Engineer: This site poses a mixed chemical problem. The target offers greasy side chains (Val28, Leu42, Ile45, Ala47, Val55), charges beside them (Asp23, Arg24, Arg25, Arg48, Lys49) and a strand, residues 43 to 49, whose backbone can hydrogen-bond. A binder has to satisfy all three. The target is a GTP pyrophosphokinase from Eubacteriales, perhaps just one domain of it.

Target sequence: MEVSWSSAGKGKFEAEIQIKAIDRRGIVNEITHIVAMDKLSLNGINARKGKDSIVSINLLVEVNDTEELKILMKKLKAIPGVESIYRMTN

The binder is a nanobody, numbered sequentially rather than by an antibody scheme.

Starting nanobody: QVQLQESGGGLVQAGGSLRLSCAASGSIFGLDAMGWYRQAPGKEREFVAGILGEHYTNYADSVKGRFTISRDNDTVYLQMNSLKPEDTAVYYCAASRFGTGGGGWRFDYWGQGTQVTVSS

Structure prediction before any mutation:
């Protein structure tokens, strides 16, 4: 997936996060709930089923700075079943 | 196999309100994204509203402020207020296991549609 940088939300930038998690009912809702509770804009979410019942979930979120992103990623990592979380560089 | 059943369509006068419902069955893992499309005679099917999880909603500009999407588990609703003759269409429920990316909604499952007719 290719994402162009935009200046939407003054001073904000868009970050792409990849989450690998054990696939289960409610995993996407738990992710979007945390994003909503941090009052972040969600520009997109895409998921692809992998092997061994793992789902790969890409989030596009708007954040004010890298500290806000780090806080979000820490919360998402704590969700039961999340195995890894990584910020995509492009 | 996932099946979607719409209800709540009908005839209403301009300025009136309708509430559409769509119940999903057959989903083991739930439906993360649900939404509504509509198609007027001679036109392409167009996006009306979508809801991802319980918190994230999007609306077509033409219905923003008048229509509200909501959900209860795998049942999605569309509250349509201040209806106009231009809202006349067949309304289709749509759903998928996962959400969309890149500013577009993509749905795997579709209902058969319910007619909404708004008279002037």
């Amino acid at each position: 997936m290719e994402v162009s940088w935009s200046s939407a939300g003054k001073g904000k930038f868009e970050a792409e996060i990849q989450i690998k998690a054990i696939d289960r009912r409610g995993i996407v809702n738990e992710i979007t709930h945390i994003v909503a509770m941090d009052k972040l804009s969600l520009n997109g979410i895409n998921a692809r089923k992998g092997k061994d019942s793992i789902v790969s979930i890409n989030l596009l979120v708007e954040v004010n700075d890298t500290e806000e992103l780090k806080i979000l990623m820490k919360k998402l990592k704590a969700i039961p079943g999340v195995e890894s979380i990584y910020r995509m560089t492009n | 196999q996932v099946q979607l059943q719409e209800s709540g369509g009908g005839l209403v006068q301009a300025g009136g309100s309708l509430r559409l419902s769509c119940a999903a069955s057959g989903s083991i893992f739930g439906l993360d994204a649900m939404g509504w499309y509509r198609q007027a005679p001679g036109k392409e099917r167009e996006f009306v509203a979508g809801i991802l999880g319980e918190h994230y909603t999007n609306y077509a500009d033409s219905v923003k402020g008048r229509f509200t999407i909501s959900r209860d588990n795998d049942t999605v609703y569309l509250q349509m207020n201040s209806l106009k003759p231009e809202d006349t269409a067949v309304y289709y429920c749509a759903a998928s296991r996962f959400g969309t990316g890149g500013g577009g909604w993509r749905f795997d499952y579709w209902g058969q549609g319910t007619q909404v007719t708004v008279s002037s």

What holds it there?

Analyst: In the model, CDR2 covers the helix through Leu52, His55 and Tyr56, while CDR3 runs along the strand, with Phe98 against Ala47 and Val55. Arg97 pairs with the target's Asp23, and framework Asp74 with its Arg25. Structures and binding changes alike are computed by a model that scores predicted interfaces; none is measured.

Engineer: Trial 1 joins S27D in CDR1 to F98L and T100S in CDR3. Ser27 only grazes Arg25, Phe98 packs on Ala47 and Val55, and Thr100 bonds backbone to backbone with Ile45.

Analyst: It ranks worse, so the baseline stays. The variant's pose is too uncertain to read new contacts. Leucine is greasy but lacks the aromatic ring, which may cost packing; the three swaps can't be separated.

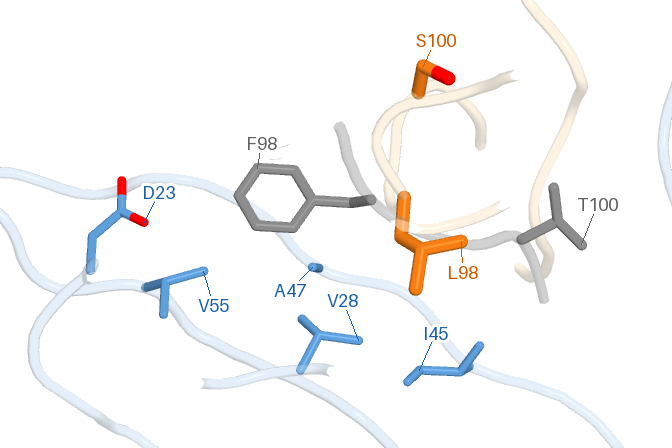
Close-up of F98L and T100S, old side chains gray, new ones orange, with target residues Asp23, Val28, Ile45, Ala47 and Val55 in blue. The close-ups each come from a single predicted structure, whose polar contacts are dashed; the description keeps to bonds found in a majority of the models.

Engineer: Trial 2 takes D32Q, L52F and G99F. Asp32 in CDR1 lies on Val28, Leu52 in CDR2 packs on Thr32 and Ile45, and Gly99 in CDR3 brushes Ile45 and Asn46.

Analyst: This trio ranks far worse, and the baseline holds. No new contact can be trusted. Two of the swaps add a large ring, so crowding is a plausible cause.

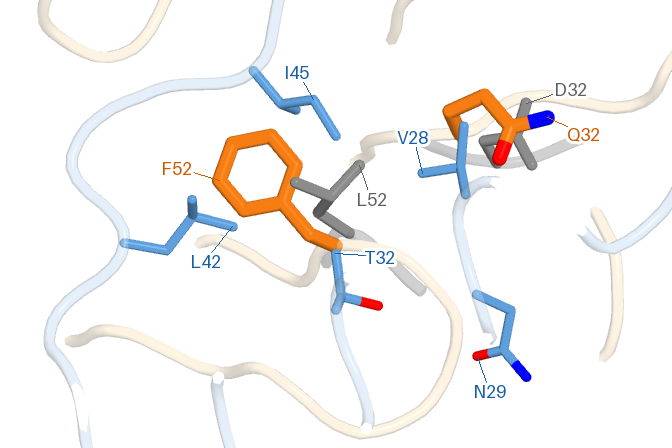
Close-up of L52F and D32Q, with target residues Val28, Asn29, Thr32, Leu42 and Ile45.

Engineer: Trial 3 is G53T with T100A. Gly53 in CDR2 sits lightly by Asn29 and Thr32; Thr100 has its backbone bond to Ile45.

Analyst: The pair is expected to reduce affinity sharply, and is dropped. Its contacts are unresolved. Alanine could still offer its backbone, so the loss of a polar side chain may matter, or the added bulk at 53.

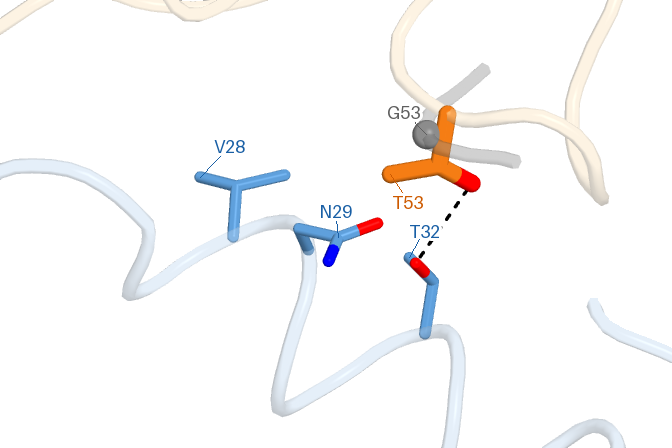
Close-up of G53T, with target residues Val28, Asn29 and Thr32.

Engineer: Trial 4 combines D32E, Y56F and F98Y. Tyr56, in CDR2, packs on Thr32, Val35, Ala36 and Leu42, and its side chain hydrogen-bonds to the backbone of Ala36 and Leu40. Asp32 and Phe98 are as before.

Analyst: Worse again, with the baseline unchanged. The new pose is unclear, but phenylalanine has no hydroxyl, so Tyr56's hydrogen bonds can't be kept. That probably contributes.

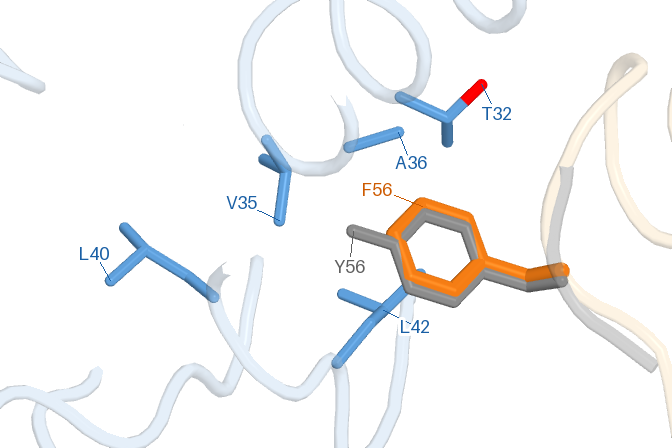
Close-up of Y56F, with target residues Thr32, Val35, Ala36, Leu40 and Leu42.

Engineer: Trial 5 swaps three glycines: G30R in CDR1, near Arg25, plus G99N and G101R in CDR3. Gly101 bonds backbone to backbone with Ile45.

Analyst: Predicted affinity falls, and the baseline remains. The model can't settle the new side chains. Arg30 would bring positive charge towards the target's Arg25, a likely penalty, though not a proven one.

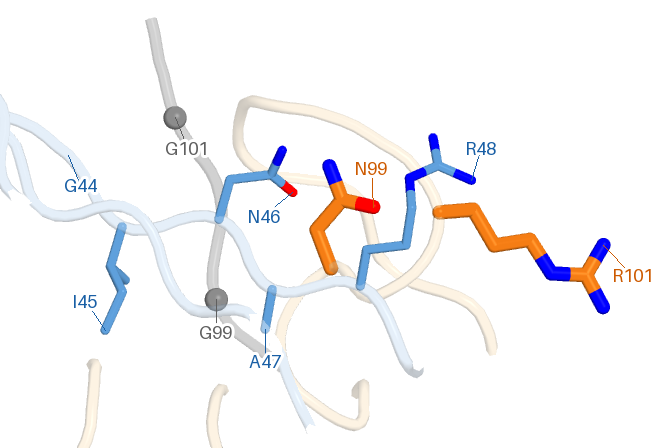
Close-up of G101R and G99N, the variant laid onto the earlier design's pose, with target residues Gly44, Ile45, Asn46, Ala47 and Arg48.

Engineer: Trial 6 is greasier: L52M, where leucine packs on Thr32 and Ile45, and G101V, at the backbone bond to Ile45.

Analyst: It ranks worse and isn't carried forward. Its contacts are uncertain too. Since both new residues are nonpolar, polarity is a poor explanation; valine's bulk in place of glycine is a likelier one.

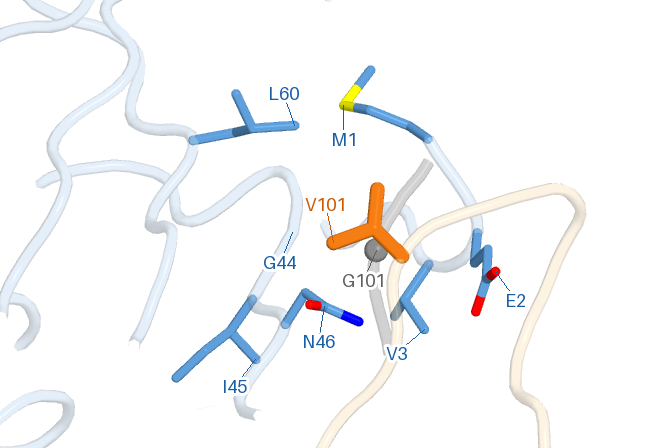
Close-up of G101V, with target residues Met1, Glu2, Val3, Gly44, Ile45, Asn46 and Leu60.

Engineer: Trial 7 returns to Tyr56 with Y56R, alongside F98Y against Ala47 and Val55.

Analyst: The drop is large, and the baseline stands. No reliable contacts emerge. Arginine trades an aromatic ring for a charged chain where Tyr56 had met Val35, Ala36 and Leu42, which probably suits that greasy surface poorly.

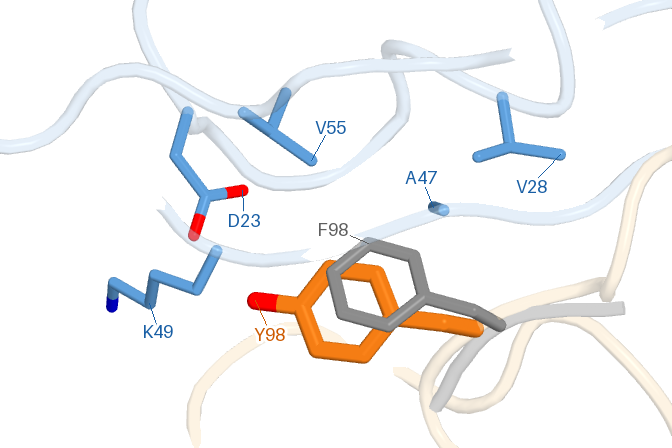
Close-up of F98Y, the variant laid onto the earlier design's pose, with target residues Asp23, Val28, Ala47, Lys49 and Val55.

Engineer: Trial 8 sets G30D beside Arg25 and puts T100I at the backbone bond to Ile45.

Analyst: Worse, so it's set aside. An aspartate near Arg25 sounds attractive on charge, yet the pair doesn't gain from it. With the pose unresolved, the contacts don't say why.

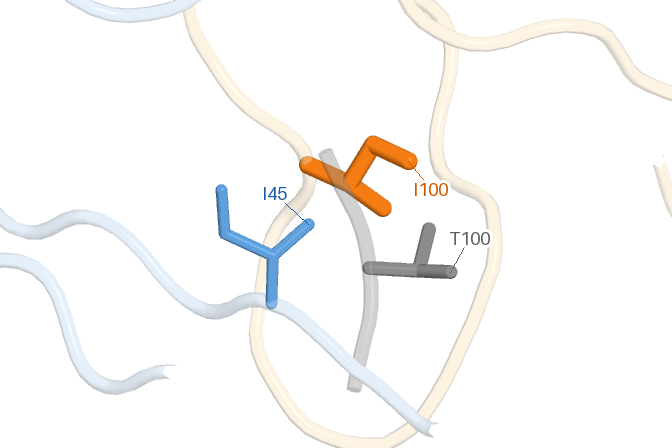
Close-up of T100I, with target residue Ile45.

Engineer: Trial 9 brings E54M, Y56R and G99L. Glu54 in CDR2 uses its backbone to bond Asn29; Tyr56 and Gly99 have the contacts already described.

Analyst: This one is expected to reduce affinity strongly, and the baseline survives. Where the new side chains settle is unknown. Losing Tyr56's ring and hydroxyl together is a reasonable suspect, but the other two swaps may share the blame.

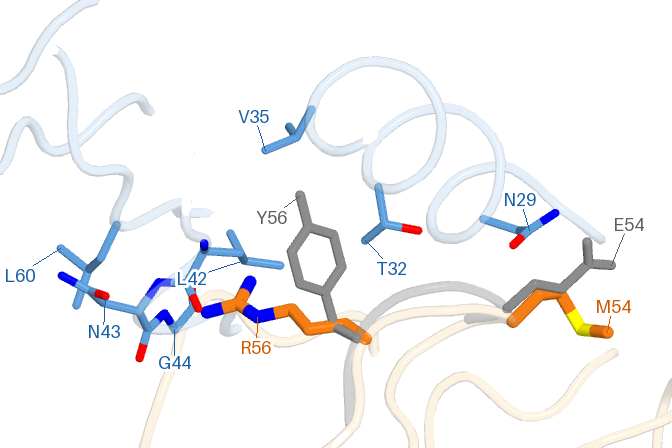
Close-up of Y56R and E54M, the variant laid onto the earlier design's pose, with target residues Asn29, Thr32, Val35, Leu42, Asn43, Gly44 and Leu60.

Engineer: Trial 10 is F29K, F98Y and T100N. Phe29, in CDR1, packs on Arg24 and Arg25.

Analyst: The model ranks it worse; nothing carries over. The fine detail is missing, but a lysine facing two arginines should meet like-charge repulsion.

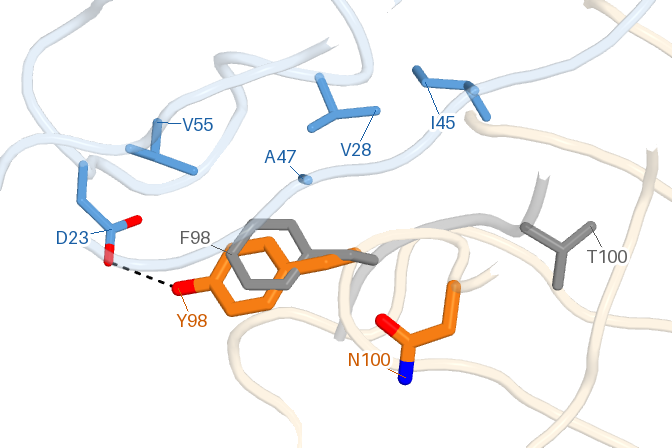
Close-up of F98Y and T100N, with target residues Asp23, Val28, Ile45, Ala47 and Val55.

Engineer: Trial 11 stays in CDR2: L52S, removing the leucine on Thr32 and Ile45, and E54N, at the backbone bond to Asn29.

Analyst: Far worse, and the baseline keeps its place. The replacements have no dependable pose. Serine is small and polar, so it likely gives up the greasy packing Leu52 supplied.

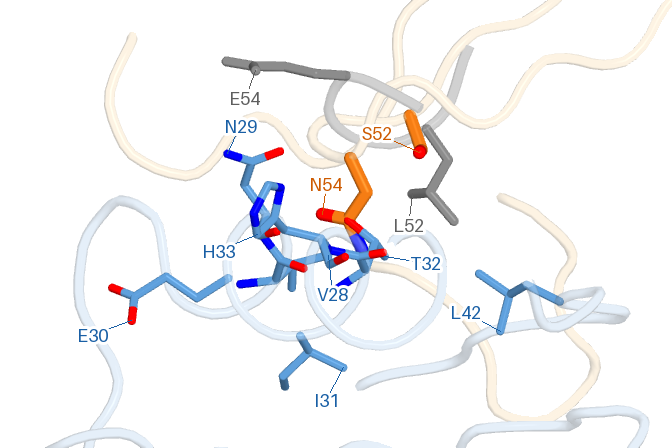
Close-up of L52S and E54N, the variant laid onto the earlier design's pose, with target residues Val28, Asn29, Glu30, Ile31, Thr32, His33 and Leu42.

Engineer: Trial 12 has S27G, F98A and G102E. Gly102, in CDR3, only skims Leu60.

Analyst: Predicted binding weakens, so the baseline is kept. Contacts can't be read here either. Alanine is much smaller than phenylalanine and probably leaves Ala47 and Val55 poorly covered.

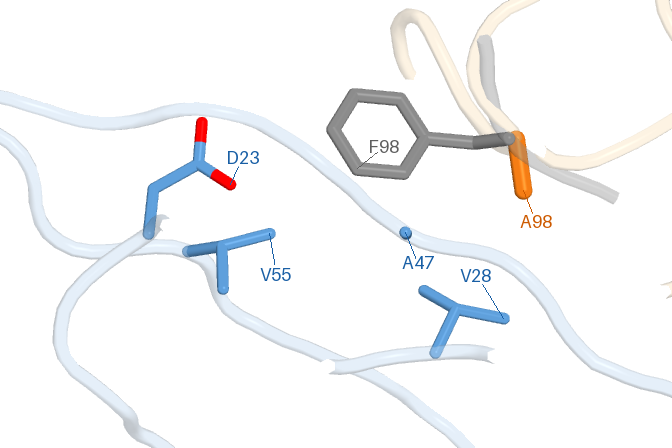
Close-up of F98A, with target residues Asp23, Val28, Ala47 and Val55.

Engineer: Trial 13 pairs G30Q, near Arg25, with F98N, at the Ala47 and Val55 contact.

Analyst: It ranks far worse and goes no further. The pose is again unsettled. Asparagine is polar and has no ring, a likely mismatch for the greasy contact at 98.

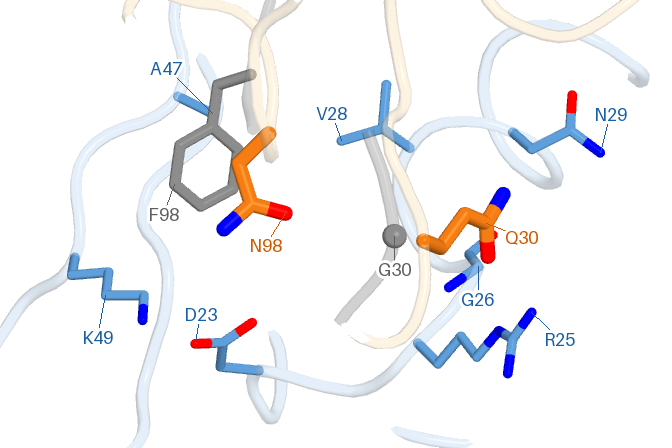
Close-up of F98N and G30Q, with target residues Asp23, Arg25, Gly26, Val28, Asn29, Ala47 and Lys49.

Engineer: Trial 14 takes D32F, G53D and G102I: Asp32 lies on Val28, Gly53 sits near Asn29 and Thr32, and Gly102 skims Leu60.

Analyst: The trio ranks better and becomes the baseline. Phe32 now packs on Val28, Ile45 and Ala47, Asp53 hydrogen-bonds to Thr32, and Ile102 covers Leu42, Asn43 and Gly44 while its backbone bonds to Ile45's. Some contacts go, including Glu54's bond to Asn29. Greasy side chains meeting greasy target residues probably help, but no single swap earns the credit.

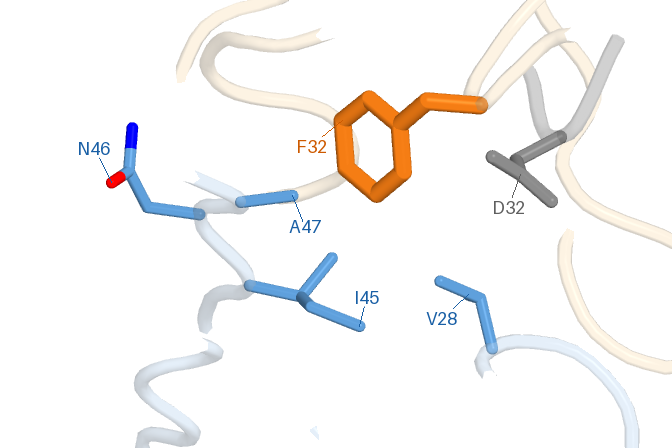
Close-up of D32F, with target residues Val28, Ile45, Asn46 and Ala47.

Engineer: On that design, trial 15 tries F98Y with I102V. Phe98 now also reaches Arg48 and Lys49.

Analyst: Far worse, so the trial 14 design stays. The new contacts are unclear. Valine is smaller than isoleucine and may cover less, though F98Y could be at fault instead.

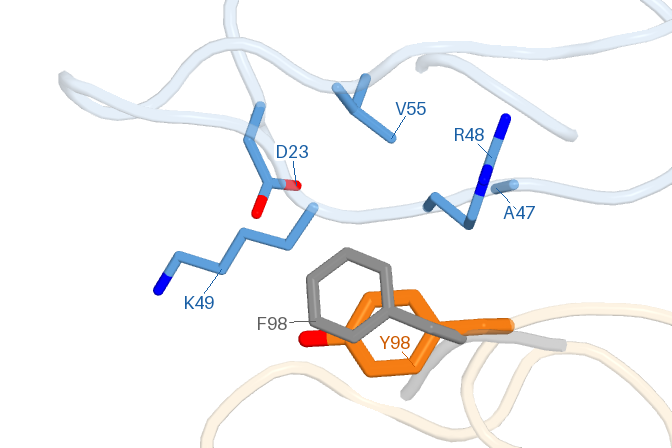
Close-up of F98Y, with target residues Asp23, Ala47, Arg48, Lys49 and Val55.

Engineer: Trial 16 keeps F98Y but pairs it with H55Y. His55, in CDR2, hydrogen-bonds to the target's His33 and packs on Ala36.

Analyst: This pair is expected to enhance affinity, and it's the new baseline. Tyr55 keeps the bond to His33 and packs on His33, Ala36 and Met37. Tyr98 holds Phe98's packing and adds a hydrogen bond to Asp23. A ring with a hydroxyl plausibly suits both spots, but the shares can't be divided.

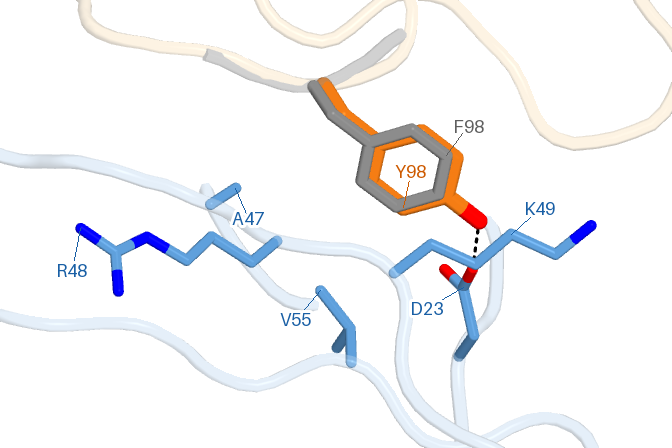
Close-up of F98Y, with target residues Asp23, Ala47, Arg48, Lys49 and Val55.

Engineer: Trial 17 tests Y56F and G101I there. Tyr56 packs on Thr32 and Leu42 and bonds to Ala36's backbone; Gly101 bonds to Ile45's.

Analyst: It ranks worse, and the baseline stays. Phe56 keeps only Leu42. Ile101 retains the backbone bond and packs on Ile45, but Ile102 gives up Leu42 and Asn43. The missing hydroxyl at 56 is one likely cost.

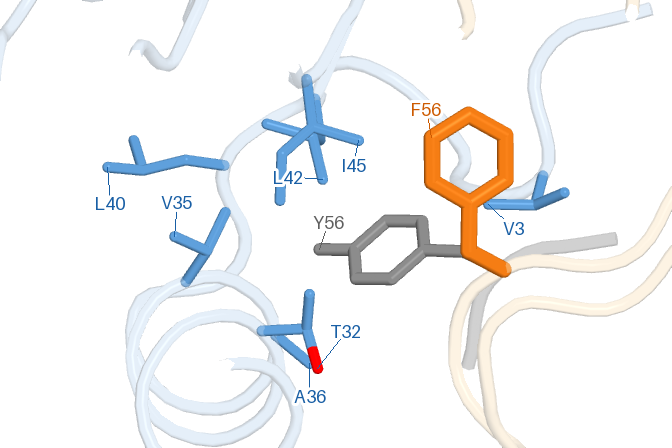
Close-up of Y56F, with target residues Val3, Thr32, Val35, Ala36, Leu40, Leu42 and Ile45.

Engineer: Trial 18 reverses two earlier gains in contact, with Y98F and I102G. Tyr98 bonds to Asp23; Ile102 packs from Leu42 to Ile45.

Analyst: Worse, and not adopted. Phe98 still packs on Ala47, Arg48, Lys49 and Val55 but loses Asp23, while Gly102 has no steady contact. Both losses fit the drop, most simply because glycine has no side chain to pack.

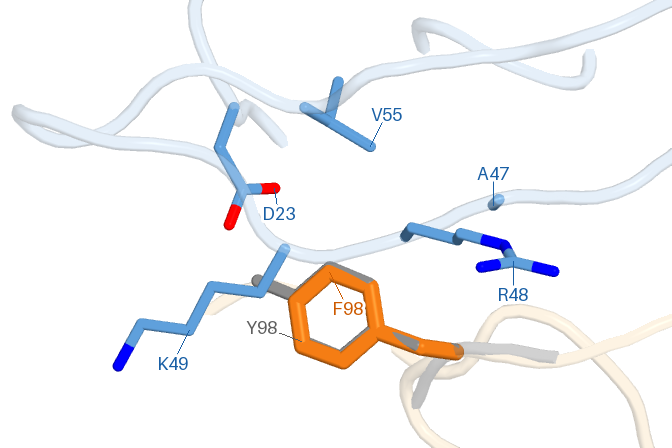
Close-up of Y98F, with target residues Asp23, Ala47, Arg48, Lys49 and Val55.

Engineer: Trial 19 is I28T, G103N and R106Y. Ile28 in CDR1 bonds to Arg25 through its backbone, Gly103 skims Asn43 and Gly44, and Arg106 has no steady contact.

Analyst: It ranks better and replaces the baseline. Yet Thr28 merely grazes Arg25, Asn103 touches no more than glycine did, Tyr106 reaches nothing steadily, and Ile102 loses its backbone bond to Ile45. The contacts don't explain the gain.

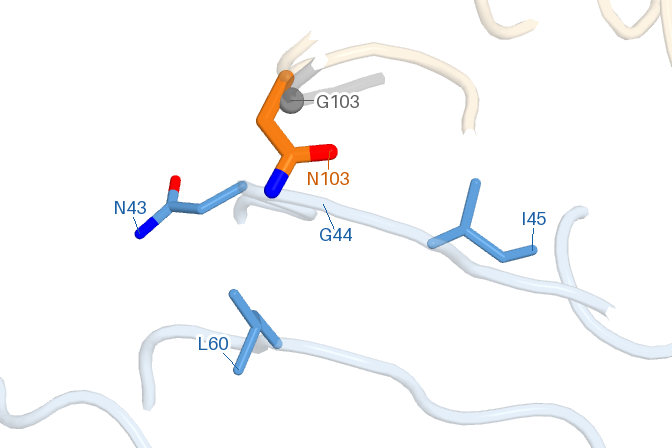
Close-up of G103N, with target residues Asn43, Gly44, Ile45 and Leu60.

Engineer: Which design finishes on top?

Analyst: The trial 19 design is the overall best, ranked far better than the start, with moderate confidence in its modelled interface.

Best design: QVQLQESGGGLVQAGGSLRLSCAASGSTFGLFAMGWYRQAPGKEREFVAGILDEYYTNYADSVKGRFTISRDNDTVYLQMNSLKPEDTAVYYCAASRYGTGINGWYFDYWGQGTQVTVSS

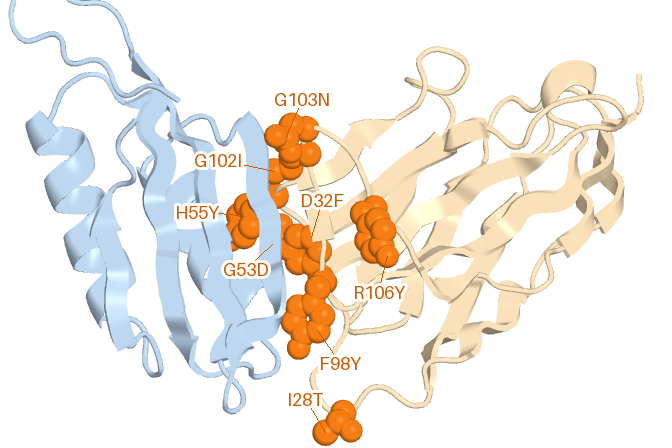
The whole final complex, target pale blue and binder pale orange, with side chains that differ from the start as orange spheres.

Engineer: So what does this target want from a binder?

Analyst: The predictions favor greasy side chains at 32 and 102: Phe32 over Val28, Ile45 and Ala47, and Ile102 over Leu42, Gly44 and Ile45. At 98 they favor an aromatic. Tyrosine there also reaches Asp23, but it ranks well only in the later background, beside Tyr55, so it isn't a safe swap everywhere. In CDR2, Tyr55 serves His33 and Ala36, Asp53 bonds to Asn29 and Thr32, and Tyr56 is best left alone: every trial with phenylalanine or arginine there ranks worse. Leu52 also looks worth keeping.

Engineer: And what should be avoided?

Analyst: Changes to Gly99, Thr100 and Gly101, which line the strand around Ile45, Asn46 and Ala47; each one tried comes in a losing set. Extra positive charge near Arg24 and Arg25 also looks unwise, whereas Arg97 with Asp23 and Asp74 with Arg25 are charge pairs to preserve. Most swaps came in groups, so these are leanings to test one at a time, not rules.